# A nanobody against a Roadblock/LC7 family protein

The starting design was a nanobody that sat with all three CDR loops against a largely helical surface of its target, a Roadblock/LC7 family protein from the TACK group. Every structure here was predicted, and every verdict on binding was calculated from those models rather than measured.

The starting nanobody: EVQLVESGGGLVQTGDSLRLSCAASGSSSPPASMAWFRQAPGKQRELVARVGLLGATYYADFAKVRFTISRDTAKQTVYLQMSSLRPEDTAVYYCAVEGFSPEYWGQGTQVTVSS

The target: MSVTQNVNENEEKLLNMILGEIPSSRVAIICDHEGNILWNSIRDNTTSYLTVDETKESLKRSIESWEKRDVLSEKIGKGKYAIVAYDKIKRITVPLPNNHLLFVSLEGEEFGNIQNIMTIVNWVEENMPL

This is the structural model for those sequences.
Amino acid sequence: MSVTQNVNENEEKLLNMILGEIPSSRVAIICDHEGNILWNSIRDNTTSYLTVDETKESLKRSIESWEKRDVLSEKIGKGKYAIVAYDKIKRITVPLPNNHLLFVSLEGEEFGNIQNIMTIVNWVEENMPL
Amino acid sequence: EVQLVESGGGLVQTGDSLRLSCAASGSSSPPASMAWFRQAPGKQRELVARVGLLGATYYADFAKVRFTISRDTAKQTVYLQMSSLRPEDTAVYYCAVEGFSPEYWGQGTQVTVSS
Repeated sequence: MSVTQNVNENEEKLLNMILGEIPSSRVAIICDHEGNILWNSIRDNTTSYLTVDETKESLKRSIESWEKRDVLSEKIGKGKYAIVAYDKIKRITVPLPNNHLLFVSLEGEEFGNIQNIMTIVNWVEENMPL
Repeated sequence: EVQLVESGGGLVQTGDSLRLSCAASGSSSPPASMAWFRQAPGKQRELVARVGLLGATYYADFAKVRFTISRDTAKQTVYLQMSSLRPEDTAVYYCAVEGFSPEYWGQGTQVTVSS
């Protein structure tokens, strides 16, 4: 009962950096390999399109998909990110070195947001190991 | 170890402009952000502006209209363009390198704005 969260300050800092540096970012989440939300940051006044339950189910689907993608890693290298784009938002997932999953919800038509997210993730991994 | 050298301060008149520069050395990777703070005599050091790794900016309310922060990551240098200076802008201006809070500080550069 008393132990429910992994206290990793660097993961919270990663989320805050994403929301601070990428104006189109709406929601940033880190979950464990079972889809349990560990850290959650939401931009103020953001329209909520999904319920908490819908978000959790989507995270579980992303984890299952990444498990299947990892099968190919010996042949084509480590997976970096995946994007599912909808008319209103883009949903980006990034596997983290500590077997956690980063999820970012973005709005707008910009294609550079992926590179910006990965620049931040790579900086954090290099300077504040997760 | 990071060393910071500010330049560009001086004595100016109300309404003038100044451009402050701060060069960082001694780090193998760019910092998460660079910032300008200022401290007037007898007052607490206060944030003026901050610029992040990707160029996102934040300004204190007094600075939003008159000051512009920018960063050249290749040179590890931050700039503060100050325009329409007022006597209340008189202070020592410090640059800082930040991970998620200020970690290293420069020695400061004096800006004095006369009436």

Numbering ran sequentially along each chain, following no antibody scheme. In CDR1, Ser29 hydrogen-bonded to target Asn127, while Ala32 and the backbone of Pro30 met target Trp123. In CDR2, Leu53, Leu54 and Ala56 made backbone hydrogen bonds to target Glu21. Leu53 also leaned on target Met17 and Trp123, and Leu54 on target Asn116, Thr119 and Ile120. From CDR3, Phe100 lay against target Lys13, Met17, Trp123 and Met128. All substitutions were made in the nanobody.

1. The first round brought p.Leu54Val/p.Ala56Thr to CDR2, and computed binding went up. Val54 kept the leucine's contacts with a shorter side chain. Thr56 still rested against target Glu21 and now offered a hydroxyl to that residue's backbone. That bond was a plausible source of the gain, though neither substitution was tested alone. The pair became the current lead.

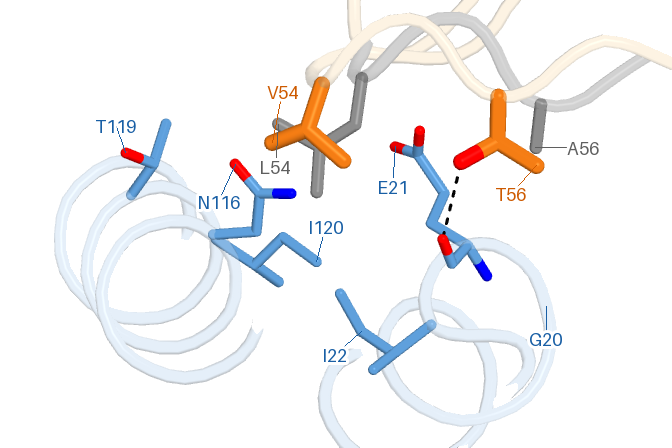
The p.Leu54Val/p.Ala56Thr sites near target Glu21, Asn116, Thr119 and Ile120, with old side chains gray, new ones orange and target residues blue. Each close-up shows one of several predicted models, with close polar atoms joined by dashes; a bond that most other predictions lack is treated as absent in the text.

2. With p.Pro102Asp in CDR3, predicted binding was stronger. Neither proline nor aspartate held a steady target contact here. Nearby, however, binder Glu98 gained a salt bridge to target Lys13, and binder Phe100 reached target Asn10 and Val124. Removing proline's backbone constraint may have let the loop settle differently. Asp102 was carried forward.

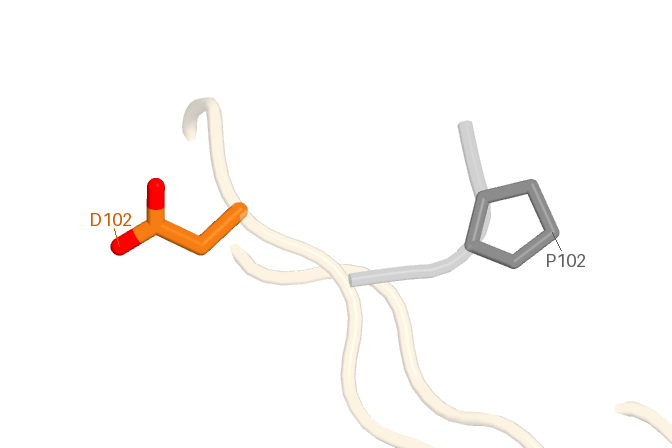
The p.Pro102Asp site, with the old binder laid onto the new pose and no target residue close enough to draw.

3. Next came p.Gly52Phe/p.Leu53Asp in CDR2, and computed binding fell sharply. Gly52 had only grazed target Glu21, while Leu53 had nestled against target Met17, Ile120 and Trp123. The variant could not be placed reliably, so its contacts were unknown. A charge facing that nonpolar patch, or a ring in place of glycine, could each have been costly. The current lead stood.

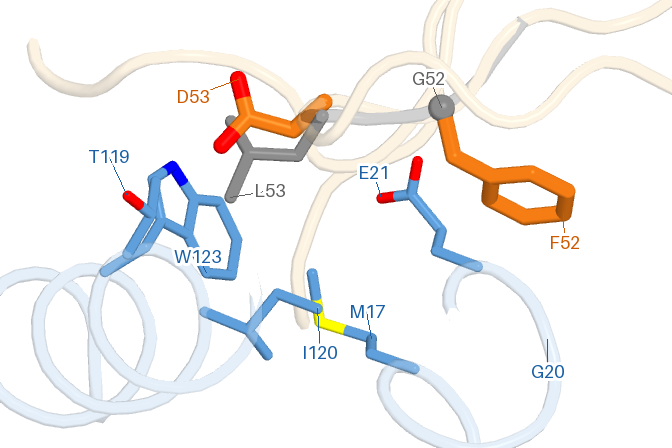
The p.Gly52Phe/p.Leu53Asp variant laid onto the earlier pose, beside target Met17, Glu21, Ile120 and Trp123.

4. The pair p.Leu53Val/p.Phe100Leu made predicted binding much weaker. Val53 still touched target Trp123 but no longer Met17 or Ile120. Leu100 gave up target Asn10, Asn127 and Pro129, and the salt bridge from binder Glu98 disappeared. Both side chains stayed hydrophobic, which suggested that reach and shape mattered too. Neither was kept.

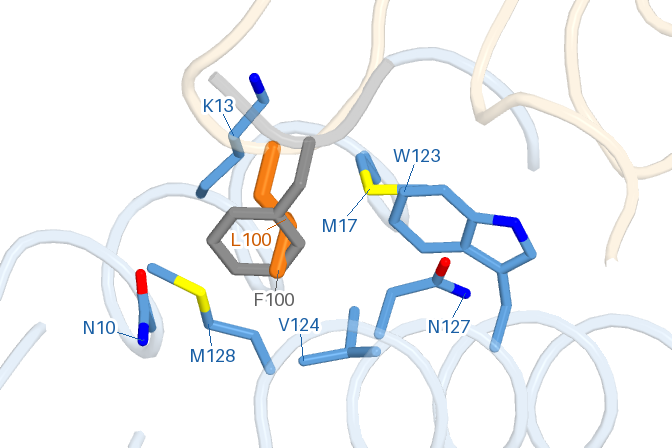
The p.Phe100Leu substitution among target Asn10, Lys13, Trp123 and Met128.

5. On its own, p.Thr56Asp sent computed binding far down. Threonine had hydrogen-bonded to target Glu21, whereas aspartate merely brushed target Pro23. Binder Glu98 also lost its salt bridge, and Phe100 its contact with target Val124. Aspartate lacks a hydroxyl donor, and its negative charge was probably unwelcome beside the glutamate. Thr56 stayed.

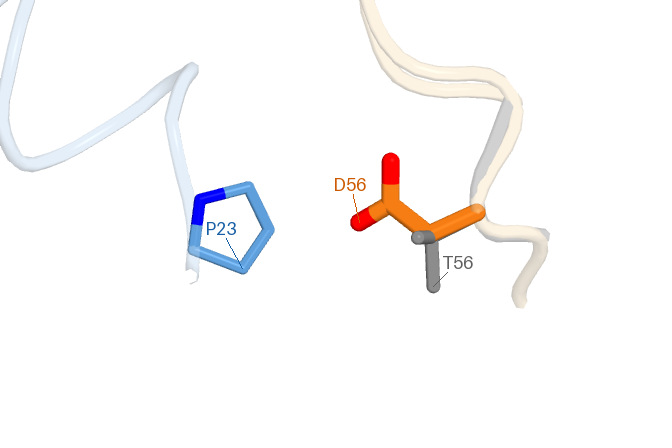
The p.Thr56Asp site near target Pro23, with the old binder laid onto the new pose.

6. After p.Pro30Leu/p.Leu53Val, predicted binding was far weaker than the current lead's. Leu30 preserved CDR1's backbone hydrogen bond to target Trp123, but Val53 fell short of target Ile120. Binder Thr56 lost a backbone bond to target Glu21, and Glu98 its salt bridge. A looser CDR1 or the shorter side chain at 53 might have been responsible, and both were dropped.

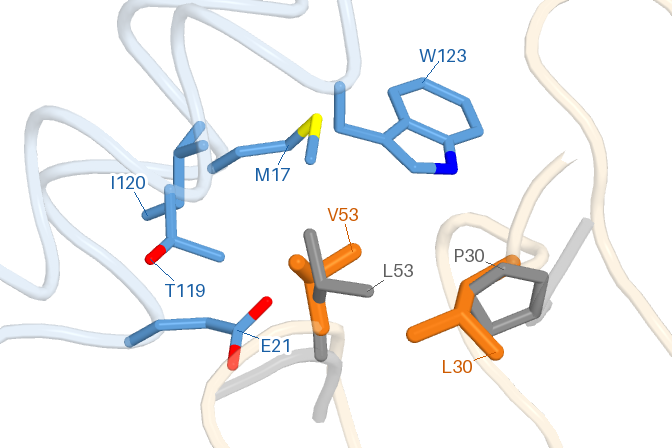
The p.Pro30Leu/p.Leu53Val sites with target Met17, Glu21, Ile120 and Trp123.

7. Combining CDR1 and CDR3 substitutions in p.Pro30Phe/p.Gly99Asn lowered computed binding greatly. Both new side chains lay against target Trp123, which Gly99 had scarcely reached, and binder Phe100 picked up target Met17. Yet Phe100 left target Asn10, and the binder's Glu98 salt bridge and Thr56 backbone bond vanished. Proline and glycine may have supported loop shapes worth more than the added contacts. The current lead was retained.

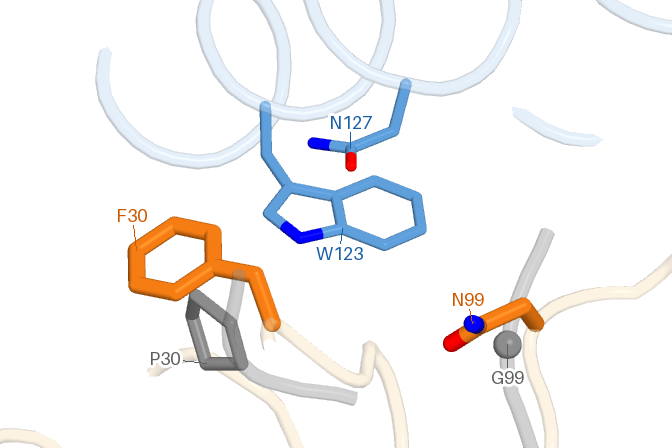
The p.Pro30Phe/p.Gly99Asn sites beside target Trp123 and Asn127.

8. For p.Gly52Thr/p.Phe100Ser, the prediction was much weaker binding. Thr52 added a hydrogen bond to target Glu21, but binder Thr56 lost one, and Leu53 parted from target Met17. Of the phenylalanine's broad footprint, Ser100 retained only target Asn127 and Met128. A small polar group was probably a poor replacement for the ring. The pair was set aside.

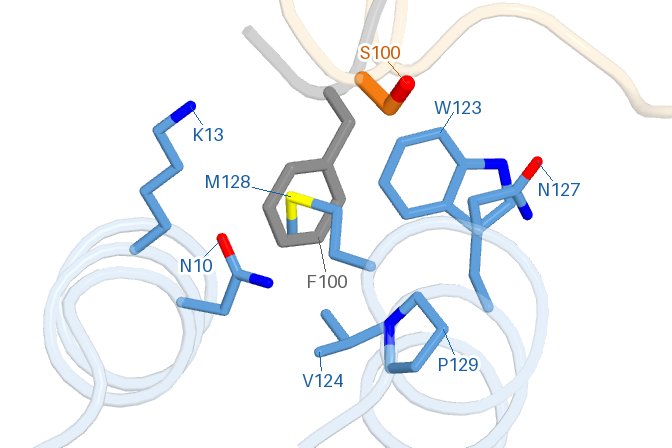
The p.Phe100Ser substitution with target Lys13, Trp123, Asn127 and Met128.

9. This round introduced p.Ala32Met/p.Gly55Ile, and computed binding dropped steeply. In CDR1, Met32 extended alanine's contact with target Trp123 to Lys13 and Met17. In CDR2, Ile55 lacked glycine's backbone bond to target Glu21, Thr56 lost its own, and Leu53 left target Met17. Methionine may have displaced Leu53, or isoleucine may have strained the turn. Neither went forward.

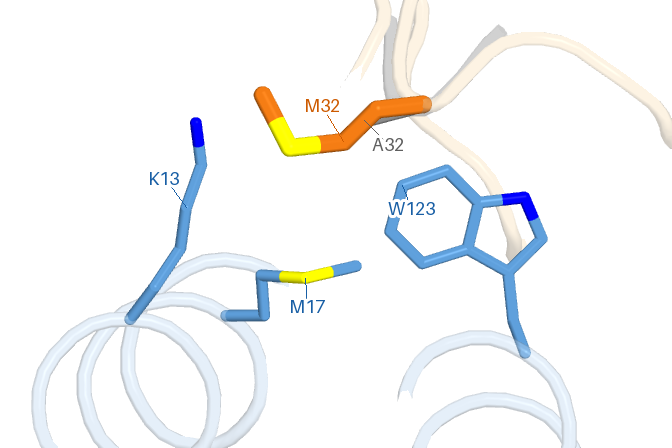
The p.Ala32Met substitution beside target Lys13, Met17 and Trp123.

10. With p.Val54Lys/p.Gly55Ser in CDR2, predicted binding became far weaker. Both original residues had made backbone bonds to target Glu21, and Val54 had also met target Asn116, Thr119 and Ile120. No trustworthy placement emerged for the variant, so a misfit of the long, charged lysine or a need for glycine's flexibility remained conjecture. The current lead was unchanged.

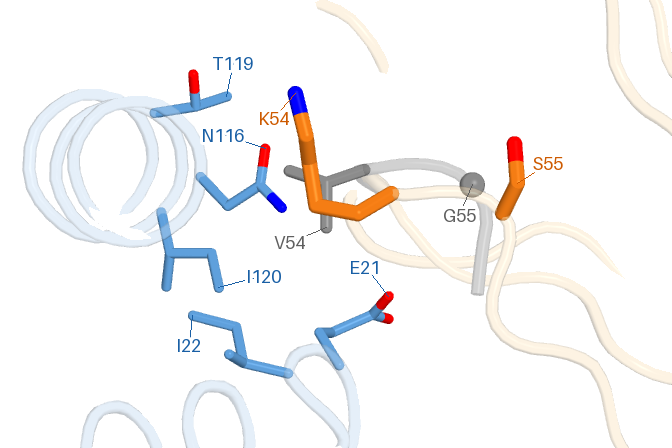
The p.Val54Lys/p.Gly55Ser sites with target Glu21, Asn116, Thr119 and Ile120.

11. Then came p.Ser29Arg/p.Tyr58Lys, and computed binding rose. Where serine had bonded to target Asn127, Arg29 formed a salt bridge with target Glu126, lay along Trp123 and Met128, and hydrogen-bonded to their backbones. Binder Val2, Ser27 and Pro31 also gained contact with the target's terminal Leu130. Position 58 in CDR2 had no steady contact before or after. Arginine's length and charge thus offered the likelier explanation, although its effect was not isolated. Both substitutions joined the current lead.

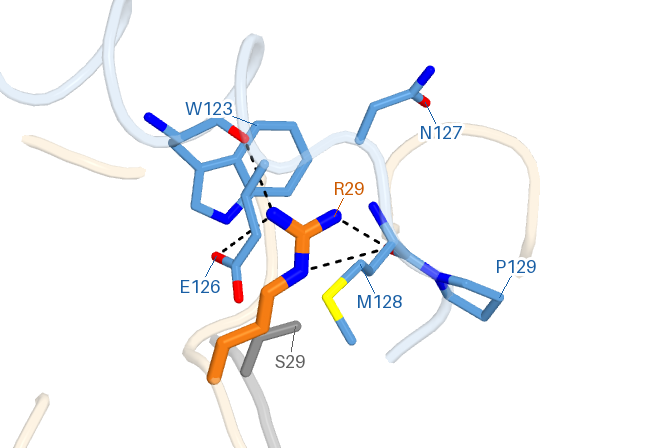
The p.Ser29Arg substitution among target Trp123, Glu126, Asn127 and Met128.

12. Two tryptophans in CDR3, p.Glu98Trp/p.Phe100Trp, left predicted binding much weaker. Trp98 forfeited the salt bridge to target Lys13 and found no lasting partner. Trp100 made broad contact, including a hydrogen bond to target Asn10, but binder Val2 and Ser27 left target Leu130. Either the missing charge or the extra bulk could have explained the result. Both were discarded.

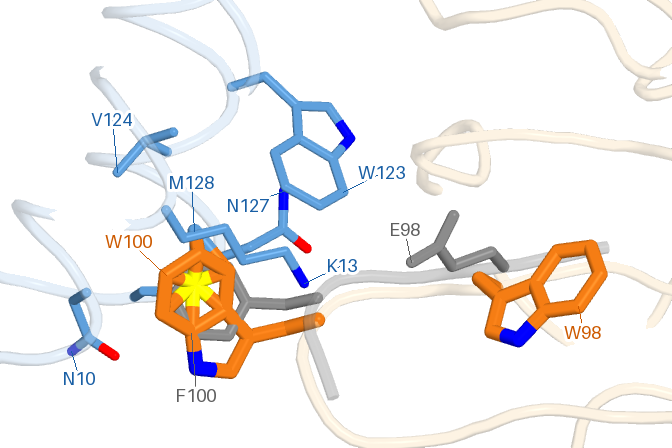
The p.Glu98Trp/p.Phe100Trp sites near target Asn10, Lys13 and Trp123.

13. Under p.Arg29Gly/p.Val54Leu, computed binding went down a long way. Gly29 kept none of arginine's contacts, and binder Val2, Ser27 and Pro31 all released target Leu130. Leu54 held valine's contacts and added target Ile22. Losing arginine was the more visible damage, but leucine could have contributed. The current lead remained.

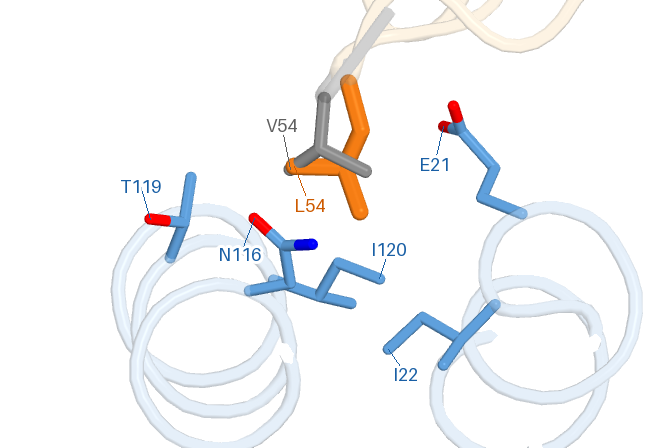
The p.Val54Leu substitution with target Glu21, Ile22, Asn116 and Ile120.

14. The same leucine returned in p.Val54Leu/p.Lys58Ser, and predicted binding was again far weaker. Leu54 once more reached target Ile22, while Ser58, like lysine, made no steady contact. Farther off, binder Val2 and Ser27 lost target Leu130, and Arg29 no longer rested on target Met128. The local contacts did not explain so large a drop. Val54 and Lys58 stayed.

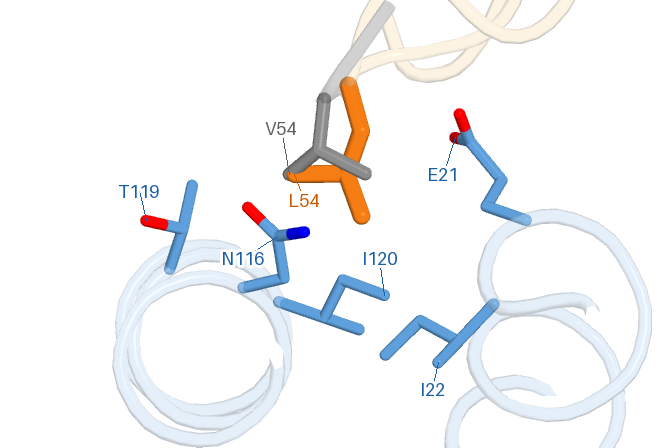
The p.Val54Leu substitution beside target Glu21, Ile22, Thr119 and Ile120.

15. In CDR3, p.Phe100Ile/p.Tyr104Asn cut computed binding heavily. Ile100 touched only target Asn127, abandoning Asn10, Lys13 and Trp123, and Asn104 lost tyrosine's contact with target Leu130. Binder Arg29's salt bridge went too. The two aromatic rings may have helped seat the target's C-terminal end, and the current lead kept both.

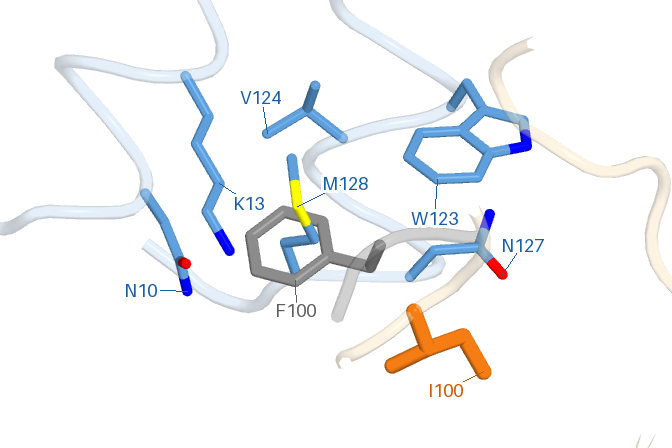
The p.Phe100Ile substitution among target Asn10, Lys13, Trp123 and Asn127.

16. With p.Phe100Ala/p.Asp102Trp, predicted binding weakened greatly. Ala100 kept the backbone bond to target Lys13 but otherwise met only Met128. Asp102 had by now come to touch target Pro129 and hydrogen-bond to the backbone of Leu130, and tryptophan did neither. A ring at 102 apparently could not make up for one removed at 100. Neither substitution was adopted.

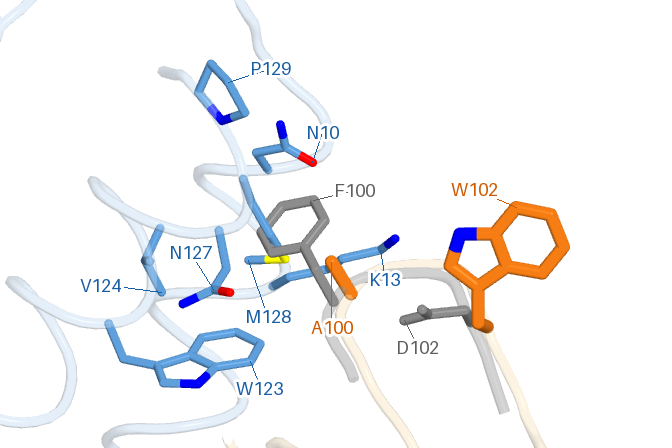
The p.Phe100Ala/p.Asp102Trp sites with target Lys13, Trp123, Met128 and Pro129.

The best design was therefore the lead from round 11, carrying p.Ser29Arg/p.Leu54Val/p.Ala56Thr/p.Tyr58Lys/p.Pro102Asp. Its predicted binding was far stronger than the starting design's, and its interface was modelled with confidence.

Its sequence: EVQLVESGGGLVQTGDSLRLSCAASGSSRPPASMAWFRQAPGKQRELVARVGLVGTTKYADFAKVRFTISRDTAKQTVYLQMSSLRPEDTAVYYCAVEGFSDEYWGQGTQVTVSS

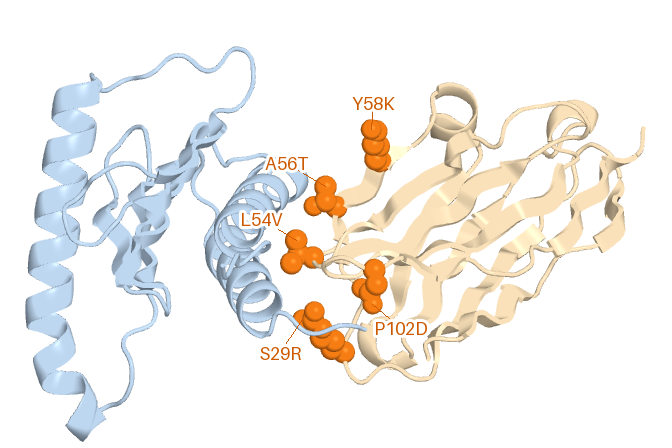
The whole final complex, with the target pale blue, the binder pale orange and side chains that differ from the start as orange spheres.

What did this target want from a binder? Around target Glu21, the predictions favored a CDR2 rich in backbone hydrogen bonds, with compact valine at 54, a neutral hydroxyl from Thr56 and glycines at 52 and 55. They also favored leucine at 53, long enough to span target Met17, Ile120 and Trp123. In CDR3, they preferred phenylalanine at 100, against target Lys13 and Trp123, with acidic Glu98 to pair with that lysine. Near the target's C-terminus, they favored a long, positive Arg29 facing target Glu126, and Asp102 and Tyr104 beside target Leu130. Binder Lys58 came along without an evident contact role.

The clearest thing to avoid was aspartate at binder position 56. On the less direct evidence of paired substitutions, the predictions also disfavored shortening Leu53, putting charge at 53 or 54, and replacing Phe100, Pro30 or the glycines at 52, 55 and 99. Larger side chains often added a local contact while established ones disappeared elsewhere, and the favored design held all three loops against the target at once.